Reading a nanobody interface, swap by swap

The target is a Pseudomonadota oxidoreductase probably involved in sulfite reduction: MDKVIIDGAIVDNLWRRLEGESLENALPEGKIIVPLAYWQANRDTLIARGEVAVWLAPGEEPRDLEDDLQQLPLIAIHFPAFKDGRGYSYARELRTRYGFKGEIRATGDVLRDQLFYLQRCGFNAFEIRSDRSIEDALAGLKDFTVSYQGDVMDPRPIYRRA

The starting nanobody, numbered sequentially along its chain, is: DVQLVESGGGLVQAGGSLRLSCAASGFTFSSPFEYWGRQAPGKGREWVSGIFLDLGELAYASSVKGRFTISRDNAKNTLYLQMNNLKPEDTALYYCVKFVLEYDEDDGILDAHIYWGQGTQVTVSS

All structures and effects on binding here are computed estimates, untested by experiment.

What does Phe29Ser/Leu55Phe/Phe99Leu do to predicted binding? Nothing notable. Binder position 29 has no lasting contact either way. In CDR2, Phe55 settles against the target's Arg92 and Arg120, which leucine only grazed, while in CDR3, Leu99 keeps the target's Gly85 but loses Tyr88. Gain and loss may cancel. The starting design remains our reference, the design to beat.

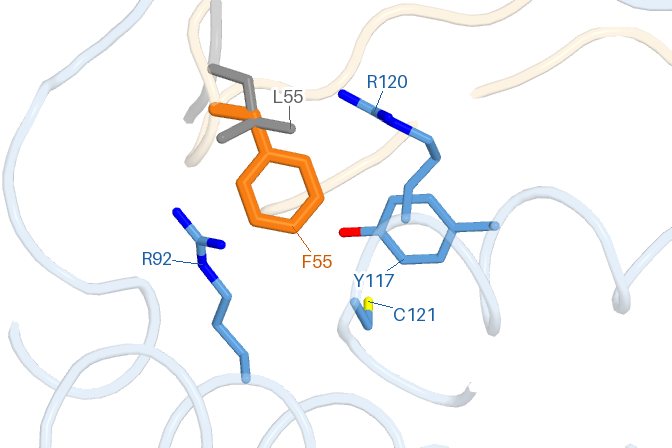
Leu55Phe near target Arg92, Tyr117 and Arg120, with the old side chain gray, the new one orange and target residues blue. Only one of the repeated predictions is pictured each time, with dashes for its possible hydrogen bonds; the discussion ignores those that don't recur across predictions.

Would Pro32Tyr/Tyr35Gln/His113Phe be considered affinity-maturing? No, it erodes predicted affinity. The binder's Pro32 and His113 only brushed the target, but its Tyr35, in CDR1, hydrogen-bonded to target Asp113. Shorter glutamine might not reach that partner, though the mutant has no reliable pose to check. The reference stays.

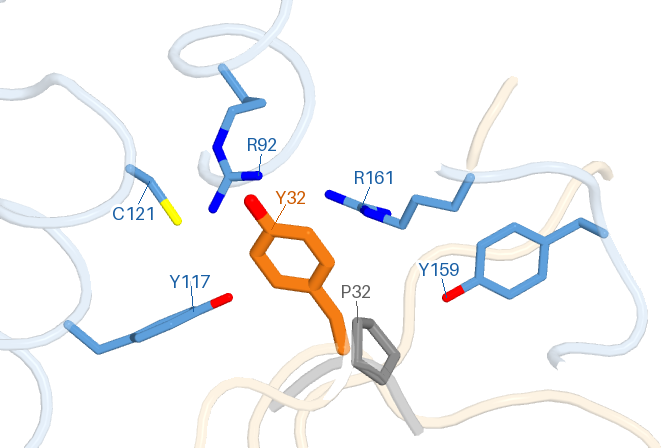
Pro32Tyr, laid onto the earlier pose, near target Arg92, Tyr117 and Arg161.

What's the predicted effect of Phe33Trp/Leu58Ile/Ala112Trp on binding? Negative. In the reference, Phe33 rests on target Tyr117, while Leu58 and Ala112 make backbone hydrogen bonds with target Ser147 and Gly85. Added bulk or branching could disturb such close fits, but this mutant cannot be placed with confidence, and we drop it.

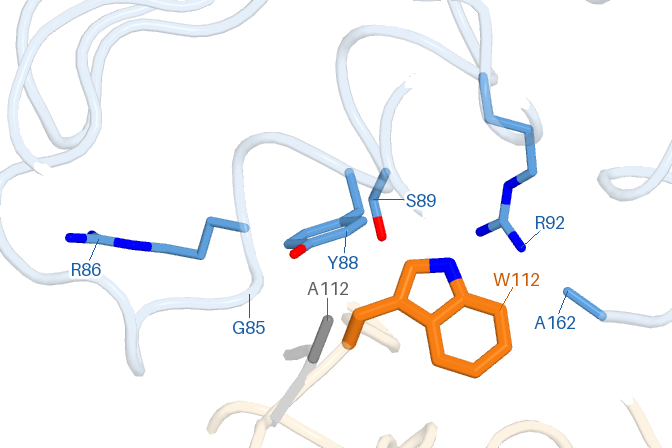
Ala112Trp near target Gly85, Arg86, Tyr88 and Ser89.

What does Tyr35Lys/Asp54Gln do to binding? It is predicted to weaken it. Lysine might seem a natural partner for the target's Asp113, but it replaces a ring that both packed and hydrogen-bonded there. Neutral glutamine, meanwhile, cannot keep binder Asp54's salt bridge to target Arg92. With the pose uncertain, either swap could be responsible, and neither is kept.

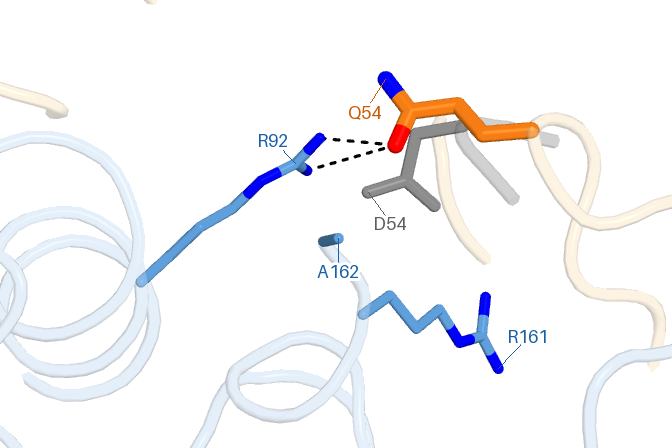
Asp54Gln near target Arg92 and Arg161.

Would Phe52Leu/Leu55Phe count as affinity-maturing? Yes, predicted affinity rises. In CDR2, the smaller Leu52 still meets the target's Phe116, Tyr117 and Arg120, and Phe55 now lies against target Arg92, Tyr117 and Arg120. Aromatic faces suit arginine's flat, charged end, which may outweigh small losses at target Asp143 and Phe144. Phe55 also appeared in the first, neutral mutant, so the credit belongs to the pair. This becomes the reference.

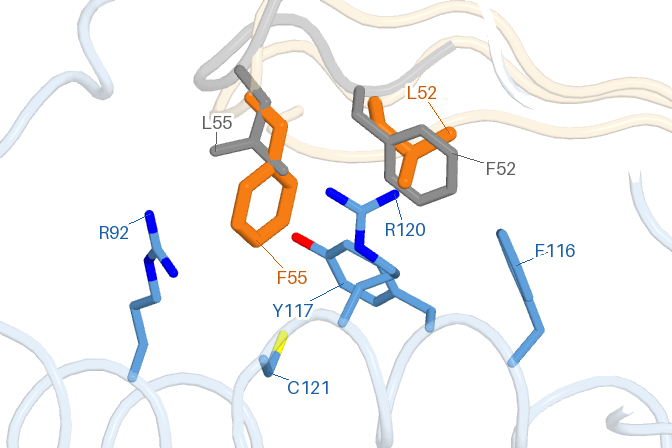
Phe52Leu/Leu55Phe near target Arg92, Phe116, Tyr117 and Arg120.

How is Leu53Ile/Phe99Tyr/Ile109Trp expected to affect binding? Positively. Binder position 53 lets go of target Met153. In CDR3, however, Tyr99 hydrogen-bonds to target Tyr88 and reaches Tyr117, while Trp109 sits on target Ser89, where isoleucine touched Tyr90. Elsewhere, binder Leu101 gains target Gly85 and binder Phe55 slips off Arg92. The added hydroxyl is a plausible contributor, though it is not isolated. All three swaps enter the reference.

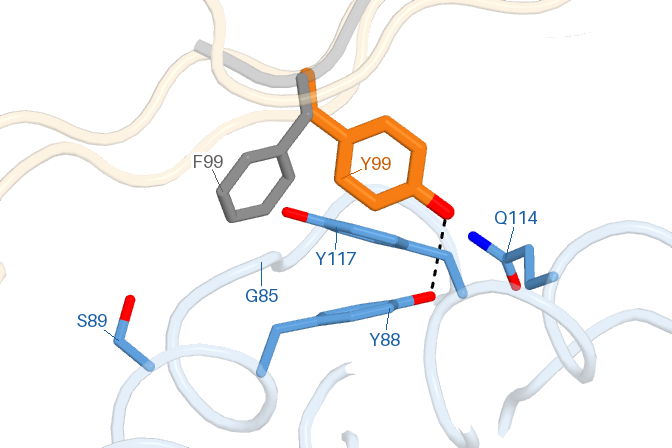
Phe99Tyr near target Gly85, Tyr88 and Tyr117.

What does Gly56Val/Ile114Leu do to binding? It weakens it greatly, by prediction. The binder's Gly56 lay just beside target Tyr148, Gln149 and Met153, where branched valine may fit poorly. Its Ile114 nestled against target Lys83, Gly85 and Tyr88, with a backbone bond to Lys83, and leucine has a different shape. No dependable pose emerges to test either idea, and the reference stands.

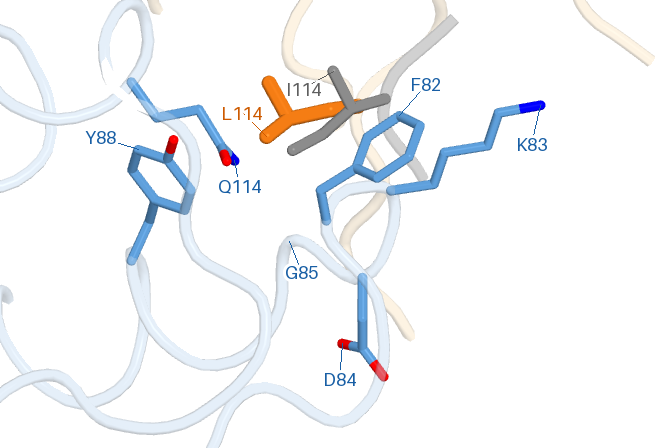
Ile114Leu near target Lys83, Gly85 and Tyr88.

Would Leu52Tyr/Glu57Tyr mature affinity? No, predicted affinity falls sharply. Binder Glu57 formed salt bridges with the target's Arg120 and Arg161, which tyrosine cannot replace. Binder position 52 has already accommodated phenylalanine, so a ring alone is an unconvincing culprit, although its hydroxyl could matter. The mutant's placement is too uncertain to say, and it is set aside.

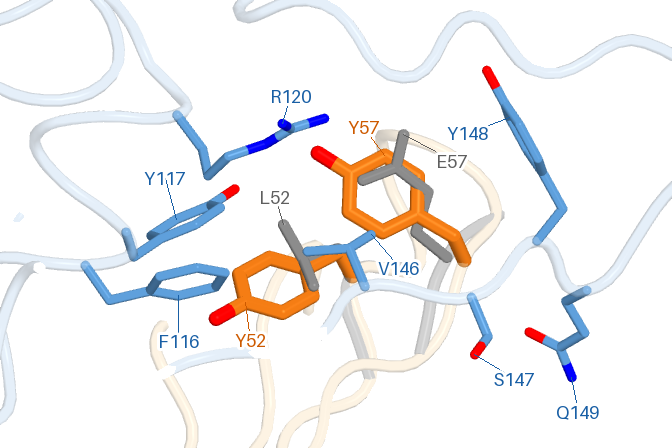
Leu52Tyr/Glu57Tyr, laid onto the earlier pose, near target Phe116, Tyr117, Arg120 and Tyr148.

What's the predicted effect of Asp54Tyr/Ala112Asp? Strongly negative. Binder Tyr54 still hydrogen-bonds to target Arg92, but the salt bridge and a hydrogen bond to target Tyr117 are gone. Binder Asp112 keeps alanine's contacts and adds a bond to target Ser89, while binder Leu101 leaves Gly85. The lost charge pair may be costly, as may stripping water from the new carboxylate. We keep the reference.

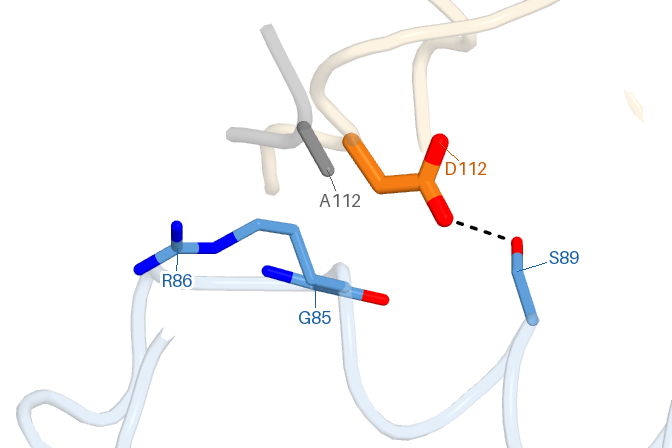
Ala112Asp near target Gly85, Arg86 and Ser89.

What does Tyr35Gly/Phe55Glu/Ala112Gln do to modelled binding? It weakens it severely. Glycine gives up binder Tyr35's hold on target Asp113, and the nanobody shifts. Binder Glu55 forms a salt bridge with target Arg92, but binder Asp54 loses its own. Binder Gln112 moves from target Gly85 and Arg86 to Phe82, Lys83 and Tyr88. The new bonds apparently fail to repay the old, and nothing carries forward.

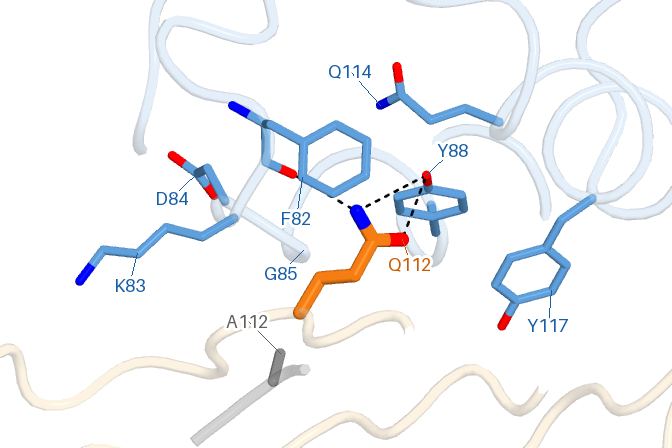
Ala112Gln, with the old binder laid onto the new pose, near target Phe82, Lys83 and Tyr88.

Would Pro32Gly/Ile114Gly be considered affinity-maturing? No, it lowers predicted affinity. Binder Gly114 retains the backbone bond to target Lys83 but has no side chain to cover Lys83, Gly85 and Tyr88. Binder position 32 had little contact to lose, yet glycine may loosen CDR1. Packing also rearranges, with binder Leu52 leaving target Phe116 and Arg120. The reference is unchanged.

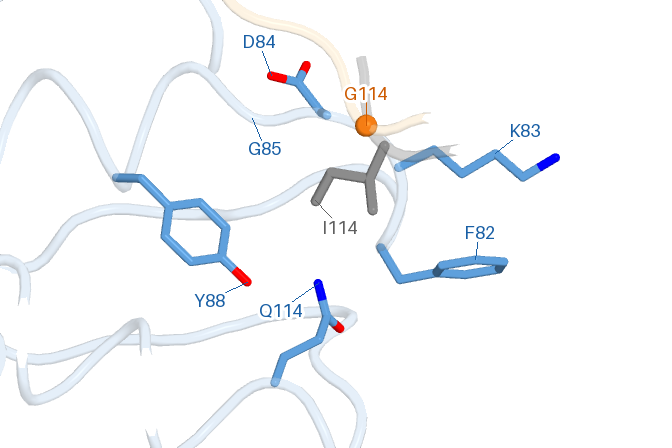
Ile114Gly near target Lys83, Gly85 and Tyr88.

And the predicted effect of Tyr99Phe/Leu101Ile? Negative, and markedly so. Without its hydroxyl, binder position 99 loses the bond to target Tyr88 and scarcely reaches that ring. Binder Ile101 drops leucine's contact with target Gly85. The pose shifts, breaking binder Asp54's bridge to Arg92. This again suggests that Tyr99 matters, though position 101 may share the blame. Both swaps are discarded.

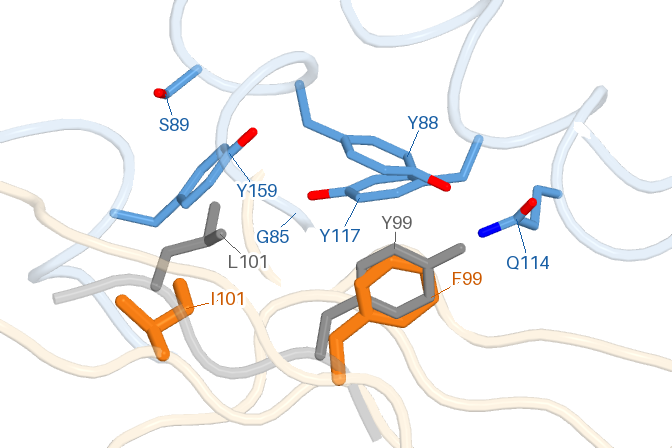
Tyr99Phe/Leu101Ile near target Gly85, Tyr88 and Tyr117.

What does Gly56Asn do to binding? It strengthens it, in the model. Where glycine hardly touched the target, this CDR2 asparagine lies against target Tyr148 and hydrogen-bonds to it. Binder Phe55 also regains target Arg92, and binder Trp109 bonds to target Tyr90. This lone swap earns the credit, probably because a small amide supplies a polar partner that neither glycine nor valine can. It joins the reference.

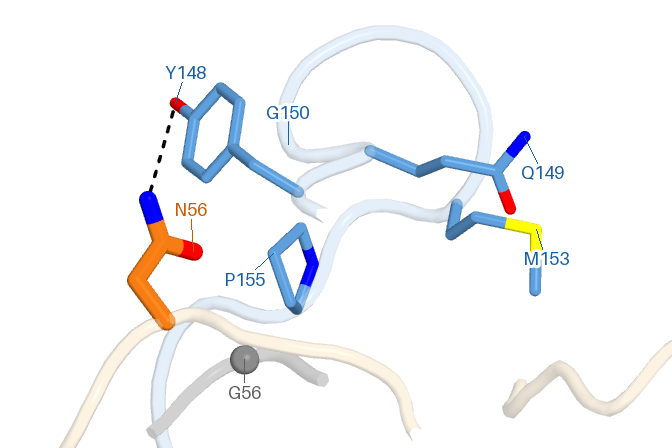
Gly56Asn near target Tyr148, Gln149 and Met153.

Would Ser30Met be an affinity-maturing change? No, it erodes predicted affinity substantially. In CDR1, serine touched target Tyr159, whereas methionine meets Ile158. Binder Asn56 gains contacts with target Gln149 and Pro155, but binder Leu101 and Trp109 lose packing on target Gly85, Arg86 and Ser89. The longer side chain may unsettle CDR3 indirectly, although the local contacts hardly explain so large a drop. Serine stays.

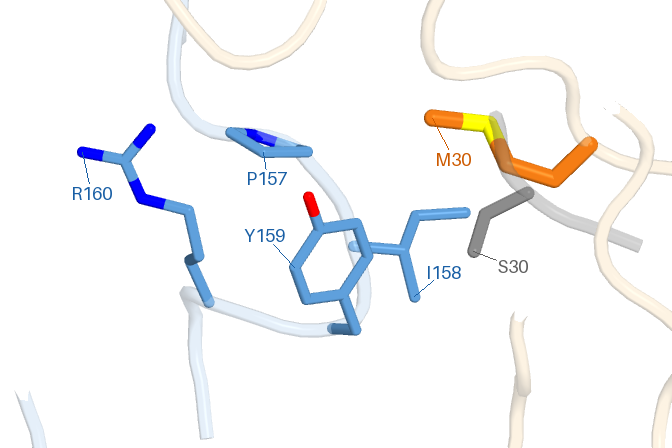
Ser30Met near target Ile158 and Tyr159.

What's the predicted effect of Tyr35Phe on binding? Strongly negative. The binder's ring still rests on target Asp113, but the hydrogen bond disappears and the pose shifts. Binder Trp47 leaves that aspartate, Phe55 leaves target Arg92, and Trp109 loses its bond to target Tyr90, despite gains at target Ile158 and Arg161. Only a hydroxyl was removed, so it probably helps anchor the whole arrangement. Tyrosine stays.

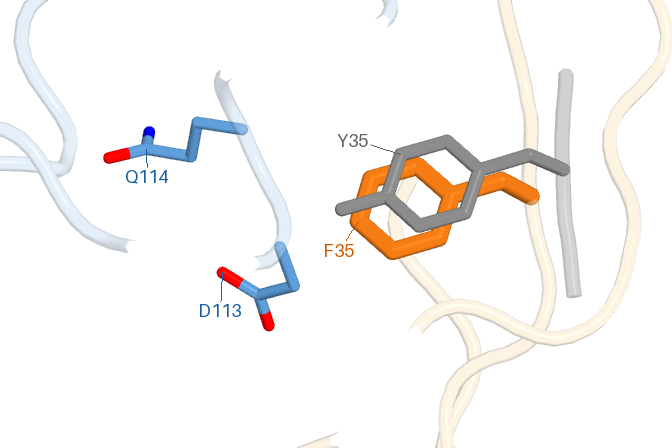
Tyr35Phe near target Asp113 and Gln114.

The best design, then, carries Phe52Leu/Leu53Ile/Leu55Phe/Gly56Asn/Phe99Tyr/Ile109Trp. It is predicted to bind far better than the start, with a confidently modelled interface: DVQLVESGGGLVQAGGSLRLSCAASGFTFSSPFEYWGRQAPGKGREWVSGILIDFNELAYASSVKGRFTISRDNAKNTLYLQMNNLKPEDTALYYCVKYVLEYDEDDGWLDAHIYWGQGTQVTVSS

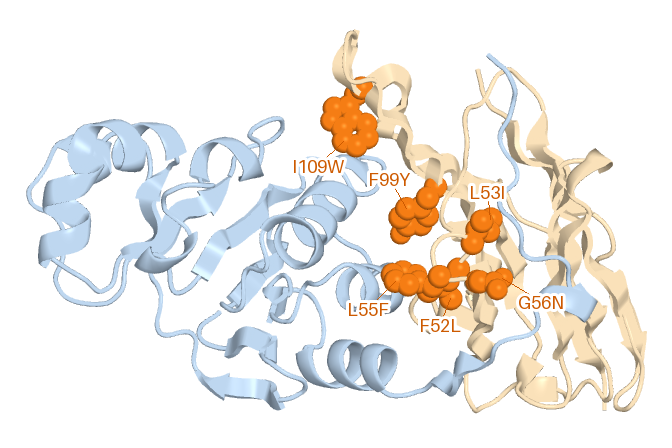
The final complex, with the target pale blue, the binder pale orange and side chains that differ from the start as orange spheres.

So what does this target want? The predictions favor hydrogen-bond donors around its Asp113, supplied by binder Tyr35 and Tyr95, and a small amide at binder position 56 for its Tyr148. Those preferences at 35 and 56, and serine over methionine at 30, rest on single swaps.

From combined swaps, the predictions more tentatively favor acidic residues at binder positions 54 and 57, facing the target's Arg92 and Arg120, with leucine at 52 and phenylalanine at 55. Along the target's stretch from Lys83 to Tyr90, they favor binder Tyr99, Leu101, Trp109, a small Ala112 and Ile114. The framework's Trp47 and Trp116 provide further packing, and binder Leu58, Tyr60 and Ser62 pair backbones with target Ser147, Thr145 and Asp143, though their importance is not separately tested.

The models argue against removing the hydroxyls at binder positions 35 and 99, neutralizing 54 or 57, enlarging 30 or 112, and hollowing out 114. A new contact offers little predicted benefit if making it displaces these anchors.